The target is an S4 domain protein from Moorella, with this sequence: MPHPAGKDQYRTGKQPARCLKGLIMPSKNVPITTPSIRLDQFLKWAGIAATGGQAKAMIAGGLVRVNGQTEKRRSHPIGPGDEVEVKGDSYKLTAAPVD

The starting antibody Fv, numbered sequentially along its heavy (H:) and light (L:) chains, is: VH: QVQLVQSGAEVKKPGASVKVSCKASGYNFEKHFISWVRQAPGQGIEWMGWILPSIERPNYAQKVQGRVTMTTDRSTSTAYMDLRSLRSDDTAVYYCARAVHRLLDDGGFSFSMDVWGQGTTVTVSS VL: DVVMTQSPLSLPVTLGQPASISCRSSQSLLSSDGYTYLNWFQQRPGQSPRRLIYKVSNRASGVPDRFSGSGSGTDFTLKISRVEAEDVGFYYCMQSLGSSVTFGGGTKVEIK

Predicted complex (target, then binder):
Amino acid sequence: MPHPAGKDQYRTGKQPARCLKGLIMPSKNVPITTPSIRLDQFLKWAGIAATGGQAKAMIAGGLVRVNGQTEKRRSHPIGPGDEVEVKGDSYKLTAAPVD
Amino acid sequence: QVQLVQSGAEVKKPGASVKVSCKASGYNFEKHFISWVRQAPGQGIEWMGWILPSIERPNYAQKVQGRVTMTTDRSTSTAYMDLRSLRSDDTAVYYCARAVHRLLDDGGFSFSMDVWGQGTTVTVSS
Amino acid sequence: DVVMTQSPLSLPVTLGQPASISCRSSQSLLSSDGYTYLNWFQQRPGQSPRRLIYKVSNRASGVPDRFSGSGSGTDFTLKISRVEAEDVGFYYCMQSLGSSVTFGGGTKVEIK
């Protein structure tokens, strides 16, 4: 099981938050081959959550934003053009070539 | 023209590490997984893992878990496979391949490997 | 893991004659999406593997039509309708439905 990267190893009081006024974190492109996937499937598939239960807890806990808005429904569909923010990173879903 | 070009052959002693590079061109590097496999002399093909360049969260085969690190550099469209604590049975040709993937209903995915690098021979001997 | 078993291990053939390679998986490769995730690869002597067939019967780009794939569930076949000299080498099936890909042990095709 891959562990989340240690980039959330916080340095309380010593470093600015990941999202300061006027700073925009670059999006990581995530290619999908379907018109949509569920938000919880995305978190598991991308390795952001190790289990469906972890994905559910993260989403229900308000830790995940879709297109700038907090999303608490684990089954919320996302697709190409949508942007997901979680754990200090931004992910942009894109269309991928299919066989 | 889609192409994967790998680094040159390596000769290593047991206990050393090797890092193989795989430079991609002719397609959008971020839209495909990179898979790594190896083939020992006179043997079949063994899958080692895959990585999605944009996320850099690889999935490793159990046999190499703990000894392998797969990374990418999106600015150079290059994937890397670093294998540590080399043993003589790591002697093989190592291939990178571009994967075409499909998300499955259970949250998993299927992929095939449509373009292969030329291979990198790694020889581990004392 | 899904185990892939190929037969025969060695297949001596006569130029211009058909060849057939069998591959069996330890579990069904049919997905709920209606596709079966079985691939075939060719490896000529001294070369990298090359994809021949994906999803059982679809030829990859540039693959001659003398190559065909068939099968369902757990039982699959690669056929070469008329073997040519450049067809010598190893052939591998691969499943891509499981959590990790697995290859068959390979079949060596050689001219007798």

All structures and binding outcomes here are computed predictions, not measurements.

What happens when H:K31R, H:H32D and H:F109I are made together? In CDR-H1, H:K31 hydrogen-bonds to the backbone of target A95, and both it and H:H32 rest against P97. In CDR-H3, H:F109 lies against target W45.

The modelled interface deteriorates, and the starting design remains the incumbent. The variant cannot be placed reliably on the target. Removing rings beside P97 and W45 may cost packing, but no single edit can be blamed.

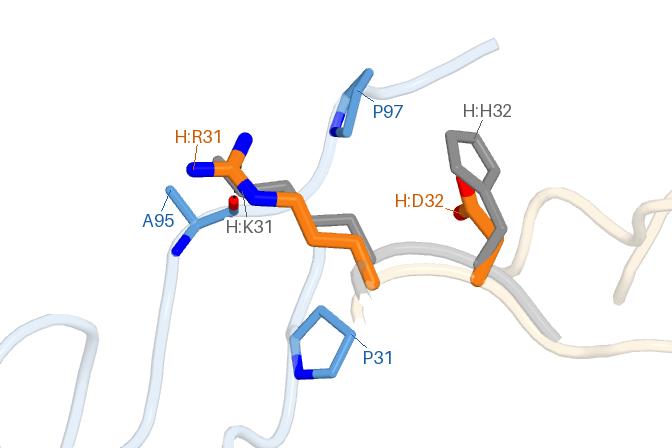
H:K31R and H:H32D near target P31, A95 and P97, with old side chains gray, new ones orange and target residues blue. Throughout, dashed lines are the polar contacts of just the one model drawn; the text follows the consensus of the predictions, so the two can differ.

How does H:L103Y fare? This CDR-H3 leucine touches target I37, and its backbone hydrogen-bonds to T33.

Predicted binding is reduced, and the edit is dropped. No dependable pose emerges. Tyrosine keeps the same backbone groups, so the likely difficulty is fitting a larger, rigid ring with a polar tip where leucine sits.

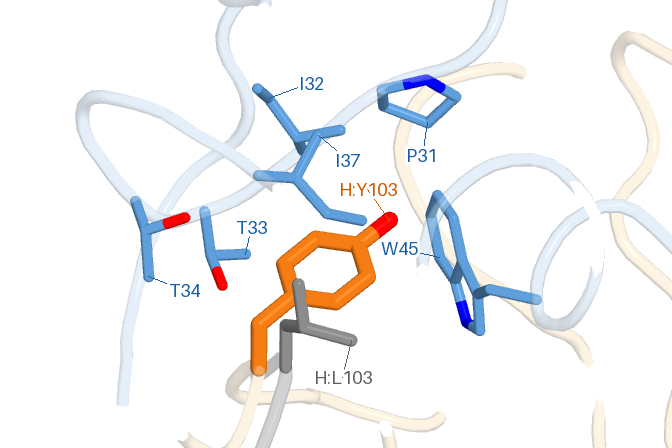
H:L103Y with target I32, T33, I37 and W45.

Can leucine stand in for glutamate in H:E30L? The CDR-H1 glutamate hydrogen-bonds to N29, on a target strand.

The edit is predicted to be damaging, so H:E30 stays. The variant's position is uncertain. A leucine side chain cannot hydrogen-bond to asparagine, which may account for the loss.

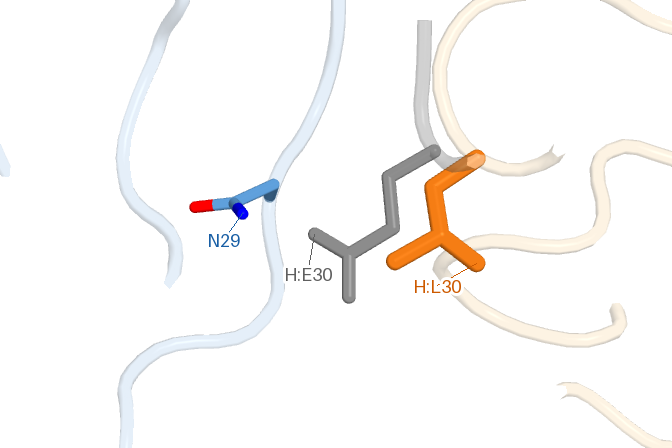
H:E30L beside target N29.

What does L:Y54E do? This framework tyrosine lies against D99, the last residue of the target chain.

Predicted binding is reduced, and the tyrosine is retained. The model finds no convincing arrangement. Glutamate removes the ring and would put a negative charge near an aspartate, and either change could be costly.

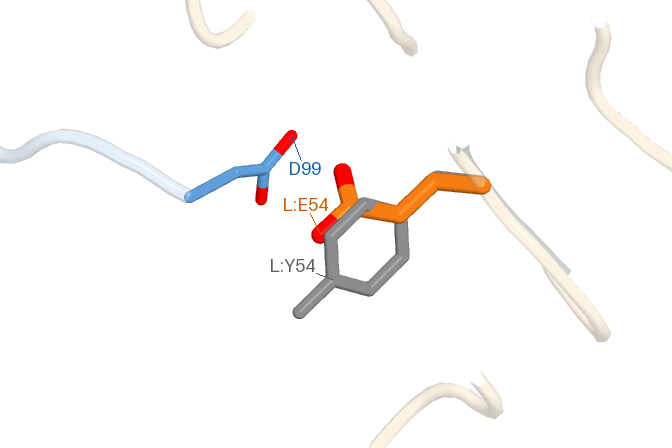
L:Y54E near target D99, with the variant laid onto the earlier design's pose.

What follows from H:K31L alone? The lysine contacts target P97 and hydrogen-bonds to the A95 backbone.

The modelled interface improves, and this variant becomes the incumbent. H:L31 gives up the hydrogen bond but stays against P97. A nonpolar side chain plausibly suits the proline ring, and the bond to A95 appears dispensable in this setting.

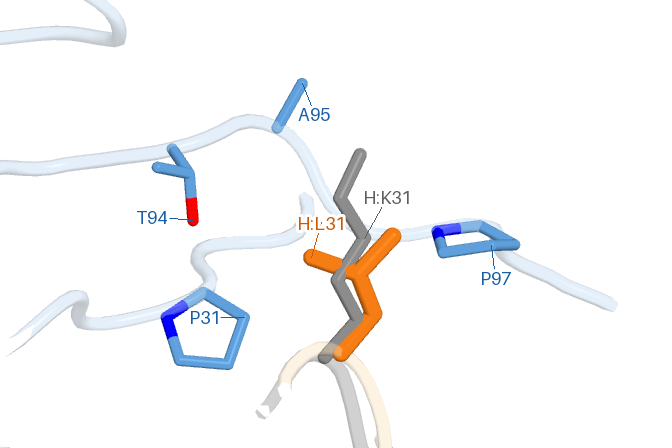
H:K31L with target P31, A95 and P97.

How do H:E30L, H:R102T and L:Y54R behave as a set? H:E30 hydrogen-bonds to target N29, H:R102 in CDR-H3 only grazes T33, and L:Y54 rests on D99.

The modelled interface deteriorates sharply, and the incumbent stands. No trustworthy pose shows whether the new arginine reaches D99. H:E30L was already unfavorable alone and may contribute, but the edits cannot be separated. Offering D99 an opposite charge does not rescue this combination.

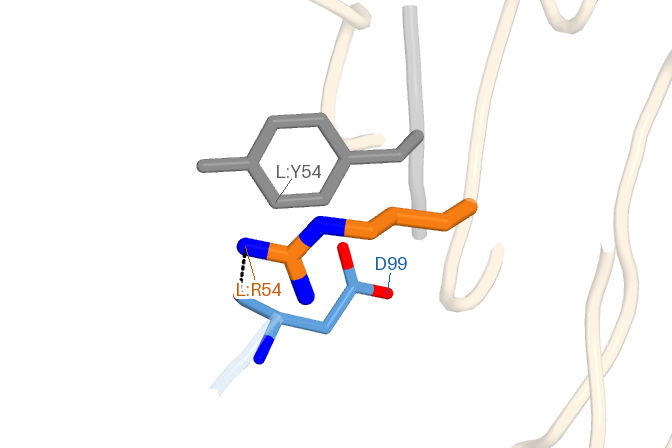
L:Y54R beside target D99.

What is the effect of reversing a charge with H:R57D? In the incumbent, this CDR-H2 arginine hydrogen-bonds to the backbone of target W45 and lies along A46 and G47, where a helix ends.

The edit is predicted to be severely damaging and is discarded. The binder no longer has a well-defined placement. Backbone carbonyls exposed at a helix end suit a long, positive hydrogen-bond donor, and aspartate is short, negative and normally unable to donate.

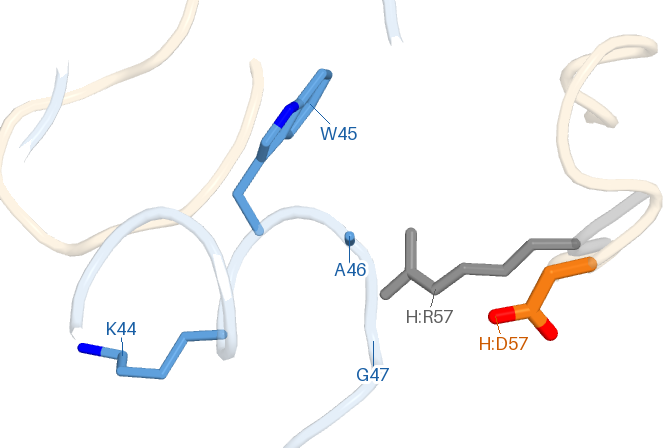
H:R57D near target K44, W45, A46 and G47, with the variant laid onto the earlier design's pose.

What comes of pairing H:H101S with H:L103T in CDR-H3? H:H101 hydrogen-bonds to the backbone of target P31 and contacts P31, T33 and W45. H:L103 touches I37 and W45 and keeps its backbone bond to T33.

Predicted binding is reduced, so neither edit is kept. The complex is too uncertain to reveal new contacts. Both replacements are small and polar and probably cover less of the nonpolar surface around W45, though their shares of the loss are unknown.

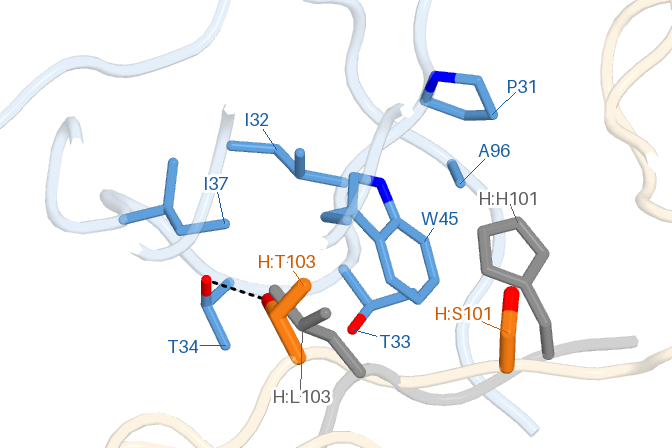
H:H101S and H:L103T with target P31, T33, I37 and W45.

Where do H:L31W and H:R57S lead? H:L31 rests on target P97, while H:R57 bonds to the W45 backbone and touches A46 and G47.

The modelled interface deteriorates greatly, leaving the incumbent in place. No reliable pose is found. Serine, like aspartate, lacks arginine's reach and charge, which could explain the result. Tryptophan may also crowd P97, but it is not tested alone.

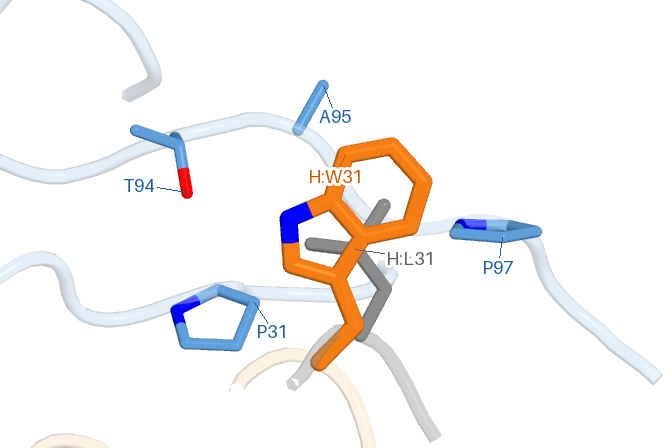
H:L31W with target P31, A95 and P97.

What about H:L31F, H:L52V and H:S54E together? H:L31 contacts target P97. In CDR-H2, H:L52 sits against target P31, and H:S54 touches N29 and hydrogen-bonds to its backbone.

Predicted binding is greatly reduced, and the set is rejected. The model cannot settle on a placement. Valine may fall short of P31, glutamate lacks serine's hydroxyl, and phenylalanine adds bulk near P97. Any of these could be responsible.

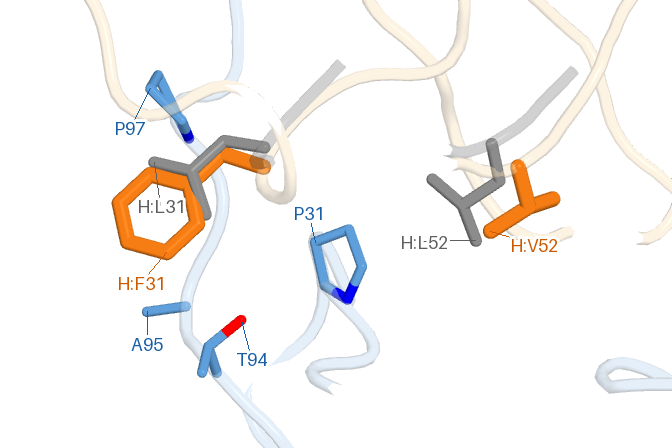
H:L31F and H:L52V with target P31, A95 and P97.

How does the interface respond to H:F33M? This CDR-H1 phenylalanine lies against target W45.

The edit is predicted to be advantageous and joins H:K31L in the incumbent. Methionine still contacts W45. Elsewhere, H:L52 gains contact with W45, H:R57 hydrogen-bonds to the K44 backbone, and H:L103 reaches I32. Replacing the rigid ring with a slimmer side chain may let neighboring residues settle closer to the target.

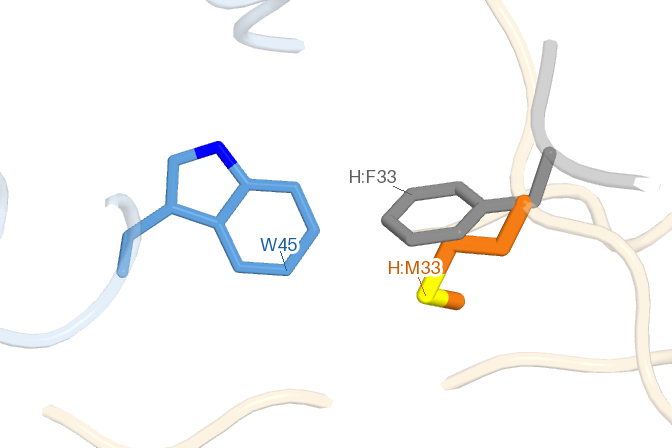
H:F33M beside target W45.

What results from H:H101I with H:F109S? In the incumbent, H:H101 contacts target P31, T33 and W45, and H:F109 also lies against W45.

The modelled interface deteriorates markedly, and both edits are set aside. H:I101 keeps W45 and makes a backbone hydrogen bond to T33, but loses the packing against P31 and T33. H:S109 hardly reaches W45, while H:S112 gains a hydrogen bond to D99. The new bonds apparently cannot make up for the packing that the two rings supplied.

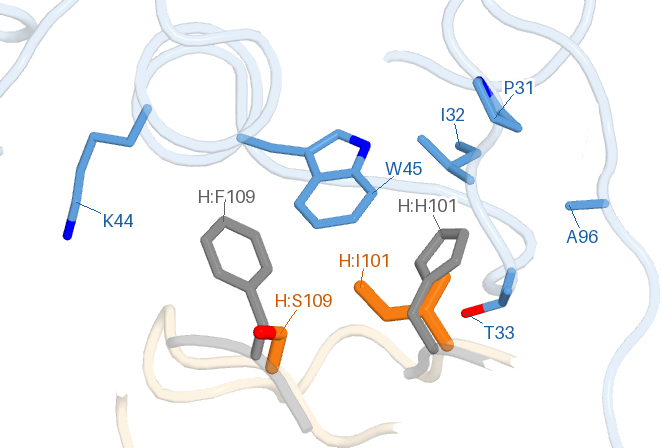
H:H101I and H:F109S with target P31, T33 and W45.

What if two histidines are exchanged through H:H32Y and H:H101F? H:H32 rests on target P97, and H:H101 on P31, T33 and W45.

Predicted binding is improved, and both edits enter the incumbent. H:Y32 keeps P97, and H:F101 keeps the histidine's contacts while adding A96. H:R102 gains contact with V98 and L:K55 bonds to the D99 backbone, although H:R57 loses its K44 bond and A46 contact. Larger aromatic rings probably cover this proline-rich surface better, but the credit belongs to the pair.

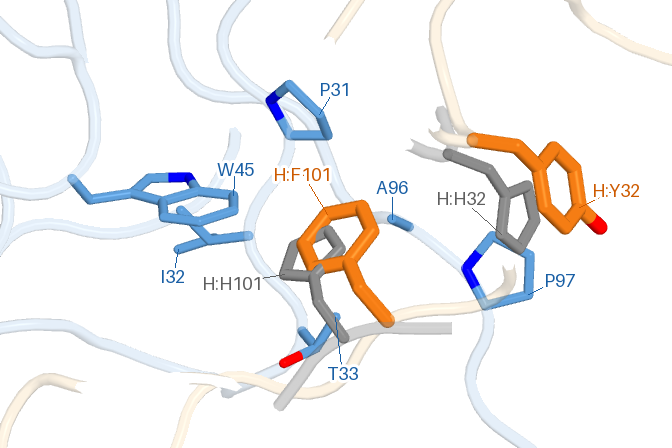
H:H32Y and H:H101F with target P31, T33, W45, A96 and P97.

How do H:L31K, H:M33L and H:R102L work together? H:L31 touches target P97 and H:M33 touches W45. H:R102 now contacts V98 and hydrogen-bonds to the D99 backbone.

The modelled interface improves, and the variant takes over as incumbent. The restored H:K31 bonds to the A95 backbone and contacts A96 and P97. H:L33 only brushes W45, and H:L102 only brushes T33 and V98. H:R57 recovers its K44 bond and A46 contact, while L:K55 loses its bond to D99.

With gains and losses mixed, the contacts give no clear explanation. Leucine earlier beat lysine at H:31, so either the preference depends on the neighbors or the other edits outweigh the reversal.

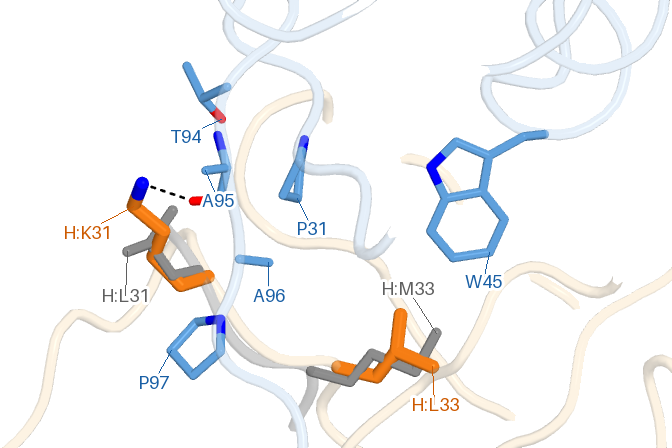
H:L31K and H:M33L with target W45, A95, A96 and P97.

What is the outcome of H:L103A plus L:Y54L? H:L103 contacts target I32 and W45 and bonds to T33 through its backbone. L:Y54 rests on D99.

The pair is predicted to be highly damaging, and the incumbent holds. The variant has no credible pose. Alanine removes most of leucine's nonpolar surface, and leucine cannot reproduce tyrosine's flat ring. Both losses may matter, in keeping with earlier trials at these positions.

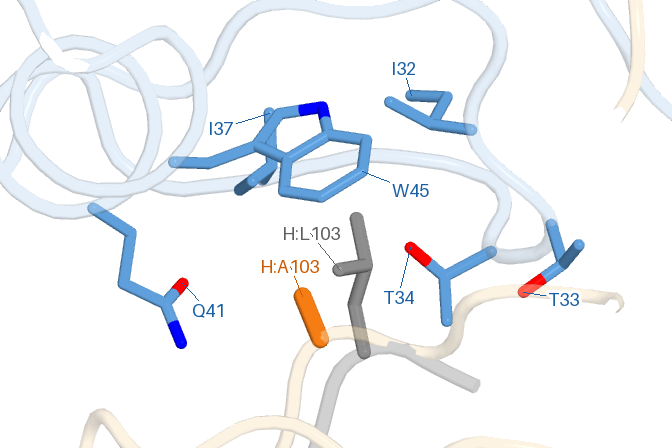
H:L103A with target I32, T33 and W45.

What happens to CDR-H3 with H:L102T, H:L103H and H:L104S? H:L102 lightly touches target T33 and V98, and H:L104 grazes Q41. H:L103 lies against I32 and W45, with its backbone bonded to T33.

Predicted binding is strongly reduced, and none of the edits is adopted. H:T102 skims D99, H:H103 skims T33 and T34, and H:S104 makes no consistent contact. H:F101 gains a backbone-to-backbone bond with D99, but H:K31 loses its A95 bond and H:V100 loses V98. The loop appears to shift, perhaps chiefly through losing H:L103, although the trial does not isolate that edit.

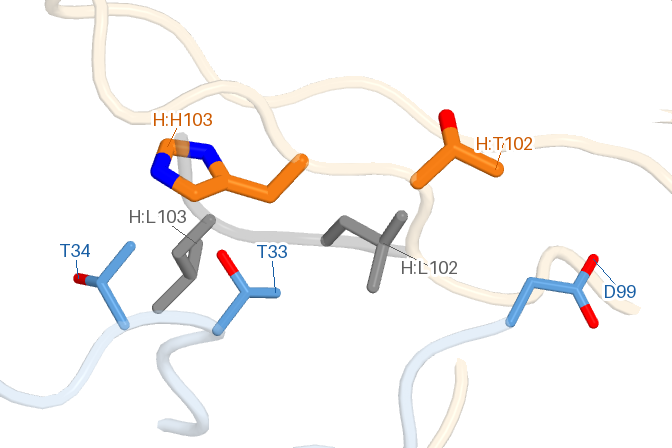
H:L102T and H:L103H near target T33, T34 and D99, with the old binder laid onto the new pose.

The best design overall carries H:H32Y, H:F33L, H:H101F and H:R102L, with H:31 back at lysine. Its predicted binding is greatly improved over the start, and its interface is modelled with confidence. Its sequence is: VH: QVQLVQSGAEVKKPGASVKVSCKASGYNFEKYLISWVRQAPGQGIEWMGWILPSIERPNYAQKVQGRVTMTTDRSTSTAYMDLRSLRSDDTAVYYCARAVFLLLDDGGFSFSMDVWGQGTTVTVSS VL: DVVMTQSPLSLPVTLGQPASISCRSSQSLLSSDGYTYLNWFQQRPGQSPRRLIYKVSNRASGVPDRFSGSGSGTDFTLKISRVEAEDVGFYYCMQSLGSSVTFGGGTKVEIK

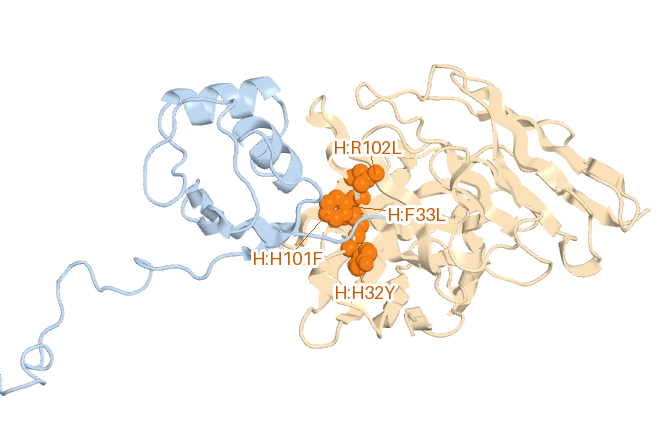
The whole final complex, with the target pale blue, the binder pale orange and side chains that differ from the start as orange spheres.

The predictions favor a binder that surrounds target W45 and nearby P31 and I32 with nonpolar side chains. H:W50, H:L52, H:F101, H:L103 and H:F109 do this, with H:I55 covering V30, A46 and Y91. Aromatic rings at H:101 and H:109 and leucine at H:103 fare best, while H:33 appears to suit something slimmer than phenylalanine.

The main hydrogen bonds go to the target's backbone: H:R57 to K44 and W45, H:S54 to N29, and H:K31 to A95, though leucine also works at H:31. At the target's tail, the models favor H:Y32 against P97 and L:Y54 against D99, which also forms a salt bridge with L:R51. H:D114 leaves a like charge near D99, and no trial tests changing it.

The predictions argue against shortening H:R57, putting leucine at H:30, replacing H:L103 or L:Y54, and introducing small polar residues around W45. Large rings at H:31 also look unpromising, although that evidence, like much of the rest, comes from combined edits.